# Nanobody design against a RelE/ParE family toxin

The site on this target, a type II toxin-antitoxin system RelE/ParE family toxin from Cyanobacteriota, mixes two kinds of chemistry. Its strands and helices place charged side chains, mostly glutamates, beside leucines, isoleucines and alanines. A binder has to cover nonpolar surface without leaving the neighboring charges cut off from both water and bonding partners.

Target sequence: MNYELEIKAEALADLEGLTQVVRDRIATKINWLAENFEYITPQPLTGNLTFLYKLRVGDYRVLYSFSTEKKIITVHQIGHRRDIYRA

Starting nanobody (VHH): QVQLVESGGGLVQPRGSLRLSCAASGFTFDNYQVSWYRQAPGKEREMVSTIYFRTGRINYSDSVKGRFTISRDNAKNTVYLHMNSLKPEDTAVYYCNAFTRFSFPWGQGTQVTVSS

The two are predicted to dock like this:
Amino acid sequence: MNYELEIKAEALADLEGLTQVVRDRIATKINWLAENFEYITPQPLTGNLTFLYKLRVGDYRVLYSFSTEKKIITVHQIGHRRDIYRA
Amino acid sequence: QVQLVESGGGLVQPRGSLRLSCAASGFTFDNYQVSWYRQAPGKEREMVSTIYFRTGRINYSDSVKGRFTISRDNAKNTVYLHMNSLKPEDTAVYYCNAFTRFSFPWGQGTQVTVSS
């Protein structure tokens, strides 16, 4: 069963700030994540105590959480790797 | 070309009702989600309601739950936001957004003003 996607307002705003080419590449990878999540080992953020995981898309990172019970992936933030850990 | 157009905004009295429409062209609402967002002056854009097309699940923000209803008409390729019991704090520009397989279109927005 494919996971449902939830894209939070903050992540949609992050996508608006990117070029169309970068947005499309990130969208493709997010969809791939949702379609294949049962075969993926989520990569947690290093050293954090939150329930956040990262998806790598070139120089960009997609920060997400998930619920195996609800079969939902929630995308919280999208940004360049050097910027993504700022408040 | 992929496009969303909001309509139905206007001036309404407190406790009044309004129906917003989000019409899509160039794609079909059959991917992941369509959301209504709003932005009041000086405030951050906030989610109001989301409909998830694959499961049919609907989510509302706590501030509108019980007062607003999101619905869809697939034949017209349109999503609606039915707003009831309107309050002055509902005053904002309302936007629809879709997360599709290939794009993230936003509409231009429609102004809702609830007079105090």

Residues are numbered sequentially along each chain, not by an antibody scheme. All structures and outcomes here come from a structural model and, though plausible, have not been checked by experiment. Each design is made from and compared with the parent, the best design up to that point.

## 1. F104A

F104A, in CDR3, leaves predicted affinity about the same, and the parent is retained. The binder's Phe104 lies against target Leu15 and Arg23, whereas alanine only grazes Leu15. The ring's contacts therefore seem to contribute little in this parent.

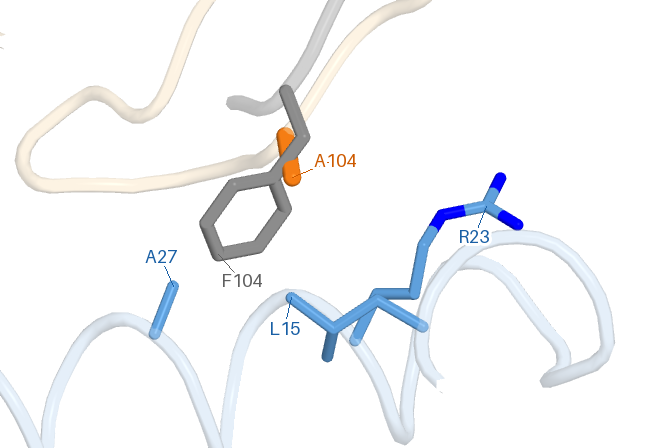
F104A near target Leu15, Arg23 and Ala27, with the old side chain in gray, the new one in orange and target residues in blue. The close-ups each come from a single predicted structure, whose polar contacts are dashed; only those that persist from model to model count as bonds in the text.

## 2. F104R

With F104R, the nanobody is predicted to bind more weakly, so Phe104 stays. The model finds no reliable placement for this design. Since alanine is tolerated, the likely problem is what arginine brings: a positive charge near the target's nonpolar Leu15 and positive Arg23.

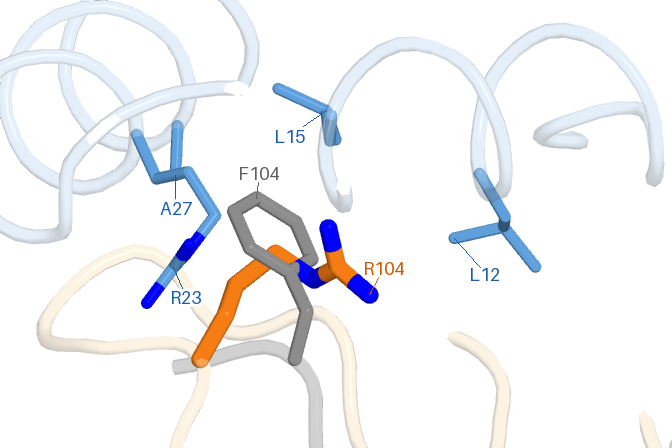
F104R with target Leu12, Leu15, Arg23 and Ala27.

## 3. Y32F

The CDR1 substitution Y32F makes little difference to predicted binding and is not kept. Tyr32 rests on target Asn31, while phenylalanine, lacking the hydroxyl, has no lasting contact. Changes elsewhere may offset one another: for example, binder Arg57 gains a salt bridge to target Glu6, while binder Trp106 loses its hydrogen bond to target Glu16.

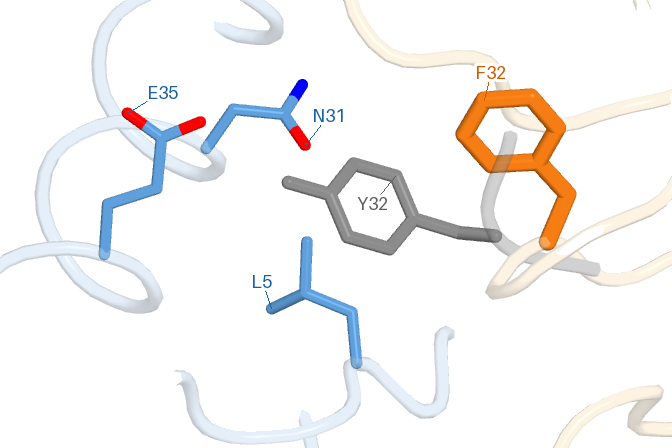
Y32F with target Leu5, Asn31 and Glu35.

## 4. F102Y

Predicted affinity holds steady with F102Y in CDR3, and the parent stands. Either ring only brushes target Asp24, and the added hydroxyl finds no partner.

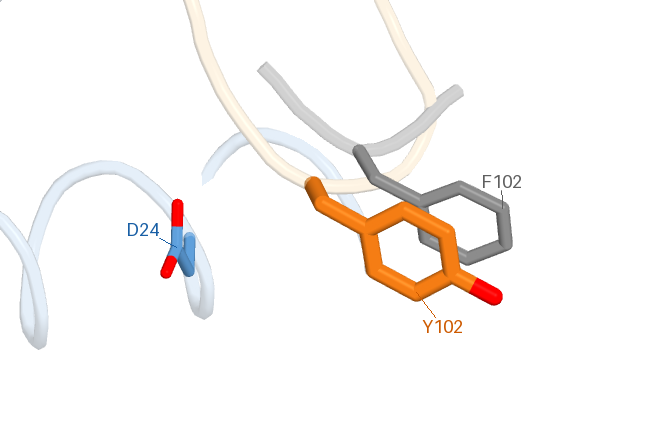
F102Y beside target Asp24.

## 5. F99L

By the model, the CDR3 design F99L is about as likely to bind as the parent, which stays. Phe99 contacts target Leu5, Ile7 and Ile30, but the smaller leucine reaches only Leu5. Binder Phe104 also leaves target Arg23. The contacts do not explain why these losses cost so little.

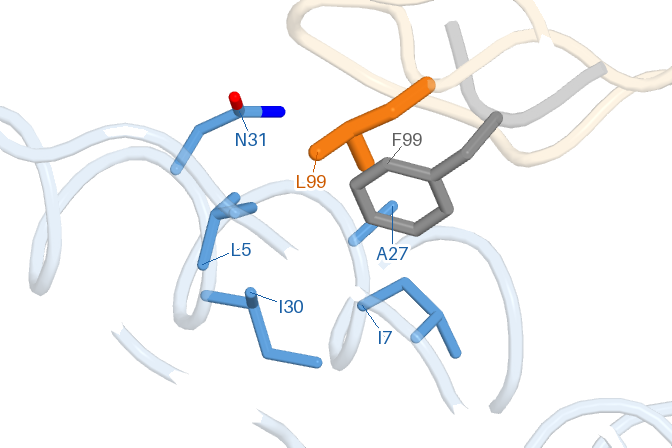
F99L with target Leu5, Ile7, Ala27, Ile30 and Asn31.

## 6. R101I

Predicted affinity falls with R101I in CDR3, and the substitution is dropped. Arg101 forms a salt bridge with target Glu35, which isoleucine cannot make, and the new complex is too uncertain to show contacts. In this parent, isoleucine apparently offers nothing to make up for the lost charge pair.

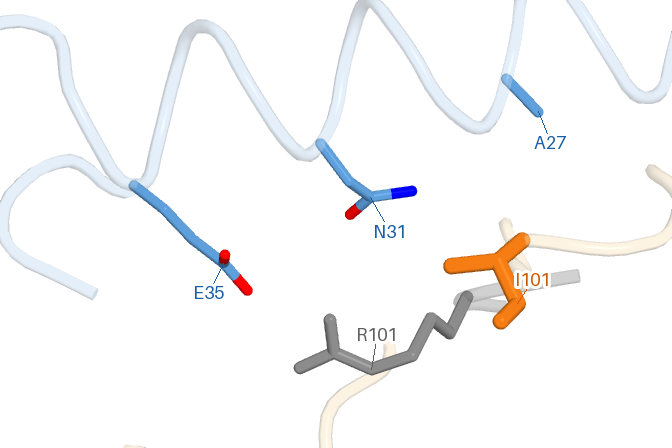
R101I with target Ala27, Asn31 and Glu35.

## 7. F102W

F102W has no clear effect on predicted affinity and is not carried forward. Where Phe102 skims target Asp24, Trp102 makes a backbone hydrogen bond to target Gln20. The salt bridge from the binder's framework Arg45 to target Glu16 disappears, which may cancel any benefit.

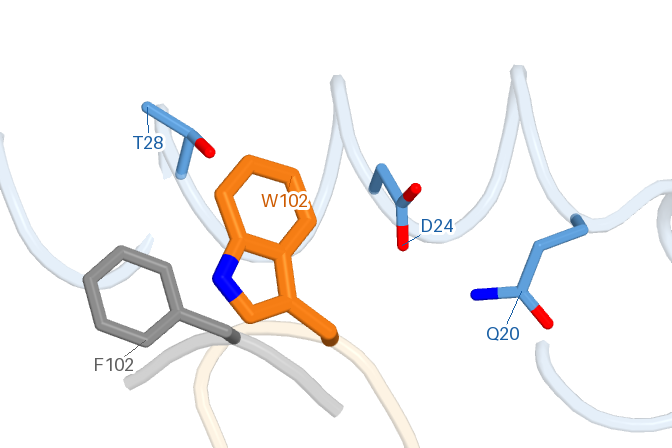
F102W with target Gln20, Asp24 and Thr28.

## 8. Y52L

The CDR2 design Y52L is predicted to bind far more tightly and becomes the parent. Tyr52 lies along target Glu4, Leu5 and Glu6 and hydrogen-bonds to Glu6. Leucine gives up that bond and the Leu5 contact, but stays against both glutamates and reaches target Ile72.

Nearby, binder Gln33 gains contact with target Glu6, the backbone of binder Phe53 bonds to target Glu4, and binder Arg54 bonds to the backbone of target Asn2. Binder Phe99 and Trp106 lose packing against target Ile30 and Glu16, respectively. A plausible reading is that a compact nonpolar side chain lets CDR2 settle better against the strands, which outweighs the losses.

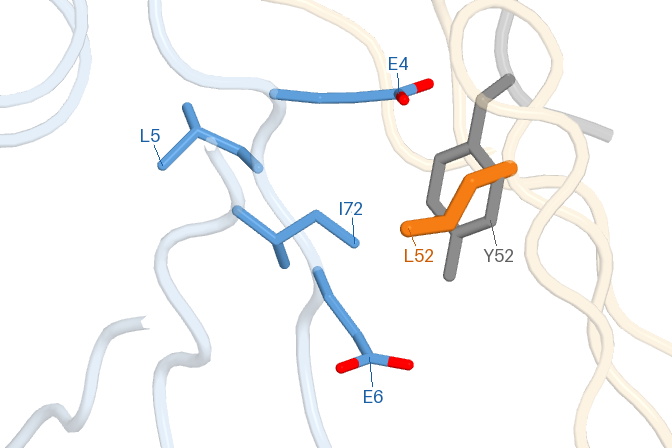
Y52L with target Glu4, Leu5, Glu6 and Ile72.

## 9. T55S/R57Y

Predicted affinity rises with T55S/R57Y, and both CDR2 substitutions are carried forward. Ser55 preserves threonine's hydrogen bonds to target Glu4 but, without the methyl group, no longer packs against Glu4 or Ile72.

Arg57 forms a salt bridge with target Glu6, yet sits close to the like charge of target Lys70. Tyrosine gives up the bridge, hydrogen-bonds to Lys70 and lies against it, while keeping contact with target Ile72. Relief of charge repulsion could explain the gain, but neither substitution is tested alone.

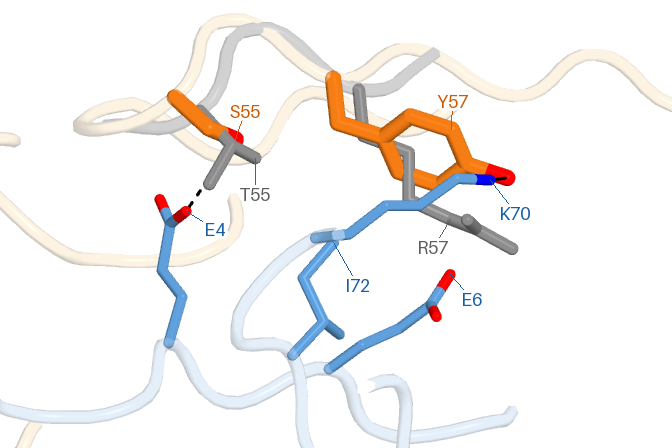
T55S/R57Y with target Glu4, Glu6, Lys70 and Ile72.

## 10. R101V

R101V makes the nanobody more likely to bind, by the model, and gives the next parent. Arg101 engages the target's polar Asn31 and Glu35, whereas valine nestles among its nonpolar Leu5, Ala27 and Ile30. Binder Phe99 also gains contact with target Leu12, and binder Phe102 with target Ala27 and Thr28.

CDR3 appears to trade a salt bridge for broader hydrophobic packing. The similar isoleucine lowers predicted affinity in design 6, so the trade may depend on valine's smaller size, on the intervening CDR2 substitutions, or on both.

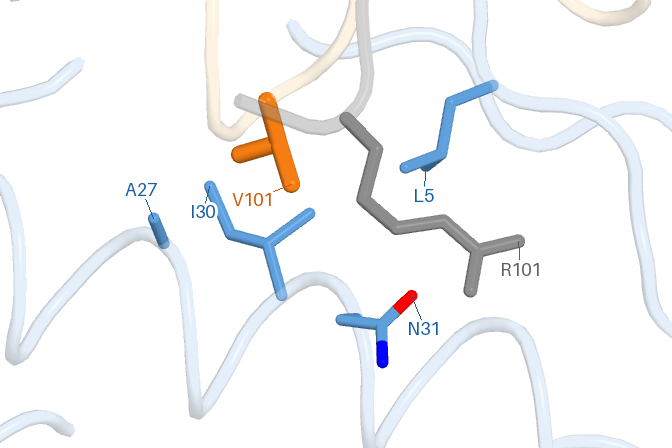
R101V with target Leu5, Ala27, Ile30 and Asn31, the old binder superimposed on the new pose.

## 11. Q33R/R54Y

Q33R/R54Y, spanning CDR1 and CDR2, is predicted to bind far more weakly and is discarded. In the parent, Gln33 touches target Glu6 and hydrogen-bonds to the backbone of target Ile7, while Arg54 bonds to the target backbone at Asn2 and Tyr3. The new design has no dependable pose. Disruption of these bonds is a possible cause, but the effect cannot be assigned to either substitution.

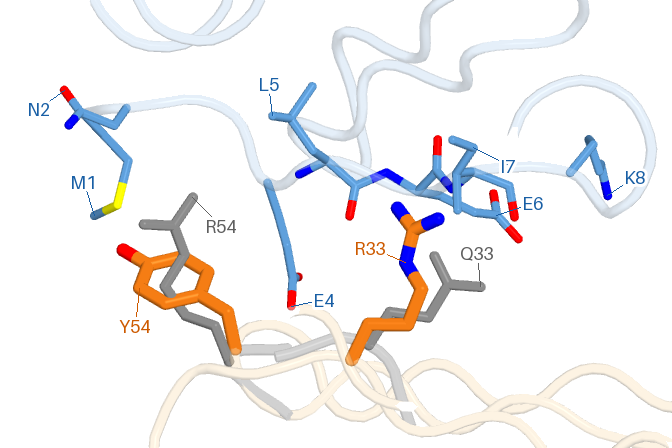
Q33R/R54Y superimposed on the parent's pose, with target residues including Asn2, Glu4, Glu6 and Ile7.

## 12. L52Y/V101L

Predicted affinity falls sharply with L52Y/V101L, so the parent is unchanged. Tyr52 recovers its hydrogen bond to target Glu6 but lacks leucine's contacts with target Glu4 and Ile72. Binder Gln33 also leaves Glu6, and binder Arg54 loses its backbone bond to Glu4.

Leu101 keeps valine's partners and adds target Asn31. Together with design 8, this makes the returning tyrosine the likelier cause, although a cost from the larger Leu101 is not excluded.

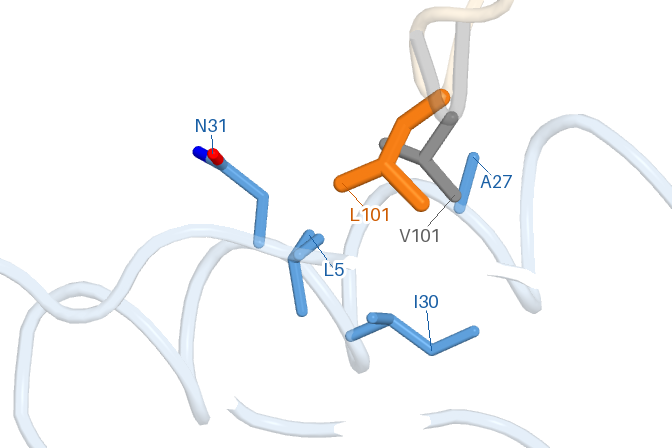
V101L with target Leu5, Ala27, Ile30 and Asn31.

## 13. T50V/L52H

By the model, the CDR2 design T50V/L52H is much less likely to bind, and it is set aside. The parent's Thr50 makes only marginal contact with target Glu6, while its Leu52 fits against target Glu4, Glu6 and Ile72. A polar histidine ring may suit that space poorly, but the model cannot place this design with confidence, and Val50 may also contribute.

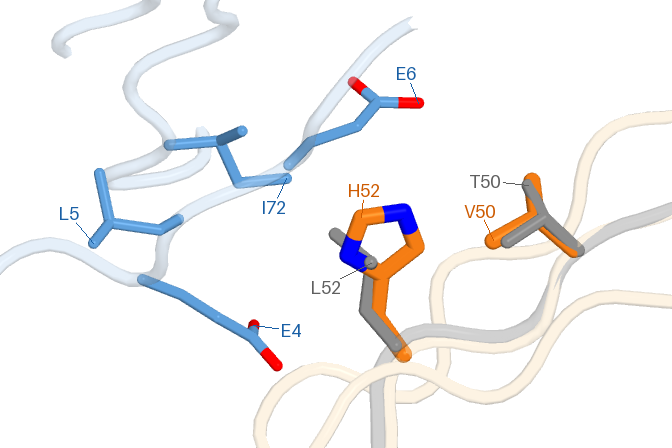
T50V/L52H superimposed on the parent's pose, with target Glu4, Leu5, Glu6 and Ile72.

## 14. F53G/F99Q

With F53G/F99Q, in CDR2 and CDR3, predicted affinity falls, and neither substitution is kept. Phe53 hardly meets target Glu4, and glycine makes a backbone hydrogen bond to it. Phe99 spans target Ile7, Leu12 and Leu15, of which glutamine retains only Ile7.

Binder Val101 picks up target Ile7, but binder Gln33 loses target Glu6 and binder Arg54 its bond to target Tyr3. A polar amide probably covers the nonpolar patch less well, though glycine could also loosen CDR2.

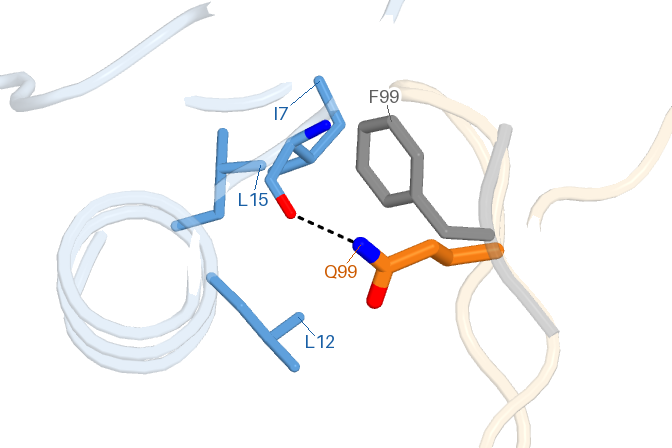
F99Q with target Ile7, Leu12 and Leu15.

## 15. Q33V

Q33V, in CDR1, is predicted to bind far more weakly, so Gln33 stays. Glutamine rests on target Glu6 and bonds to the backbone of target Ile7, while the shorter, nonpolar valine merely grazes target Leu5. Binder Arg45 also loses its salt bridge to target Glu16, and binder Val101 its contact with Leu5. These wider losses suggest that glutamine helps position the whole nanobody.

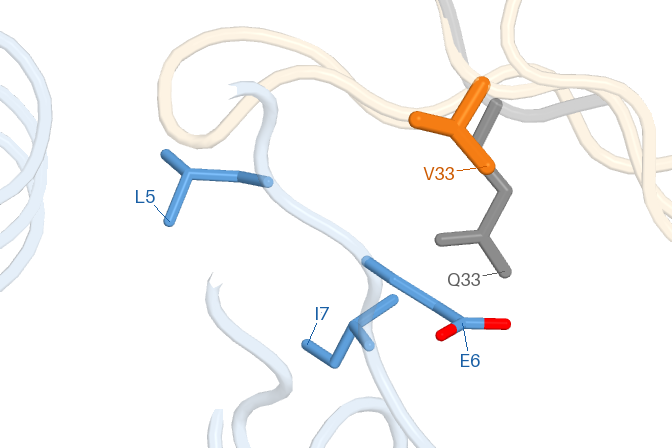
Q33V with target Leu5, Glu6 and Ile7.

## 16. R54Q

R54Q, in CDR2, leaves predicted affinity essentially unchanged, and the parent is retained. Glutamine loses arginine's bonds to the target backbone at Asn2 and Tyr3, but keeps the packing and backbone hydrogen bond with target Glu4. The lost bonds seem dispensable, which points toward Q33R in design 11 without clearing R54Y.

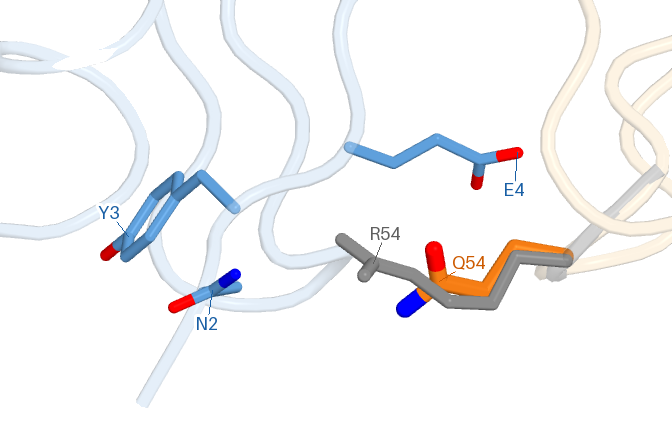
R54Q with target Asn2, Tyr3 and Glu4.

## What the target wants from a binder

The best overall is design 10, which carries Y52L/T55S/R57Y/R101V. It is predicted to bind far more tightly than the starting nanobody, and its interface is modelled with confidence.

Final sequence: QVQLVESGGGLVQPRGSLRLSCAASGFTFDNYQVSWYRQAPGKEREMVSTILFRSGYINYSDSVKGRFTISRDNAKNTVYLHMNSLKPEDTAVYYCNAFTVFSFPWGQGTQVTVSS

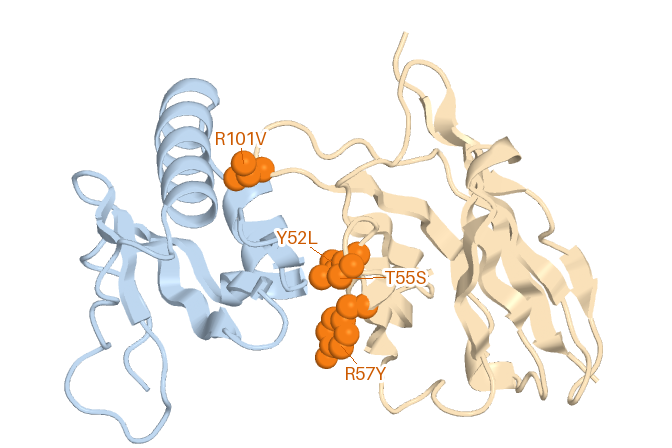
The final complex, with the target in pale blue, the binder in pale orange and side chains that differ from the start as orange spheres.

Along the target's strands, the predictions most clearly favor a compact nonpolar Leu52 against target Glu4, Glu6 and Ile72, and a Gln33 that can hydrogen-bond to the backbone of target Ile7. Binder Ser55 and Tyr57 are favored as a pair, offering uncharged hydrogen-bonding groups to target Glu4 and Lys70.

Toward the helices, they favor hydrophobic cover. With that CDR2 in place, a small Val101 suits target Leu5, Ala27 and Ile30, and binder Phe99 spans target Ile7, Leu12 and Leu15. The binder's framework Tyr37, Arg45 and Trp106 meet the target's Ala9, Leu12 and Glu16 face, though their importance is untested.

Binder positions 32, 54, 102 and 104 each tolerate some change. The predictions argue against tyrosine at 52, valine at 33 and arginine at 104, and against isoleucine at 101 in the starting nanobody. Less certainly, because the evidence comes from paired substitutions, they also disfavor histidine at 52, arginine at 33 and glutamine at 99.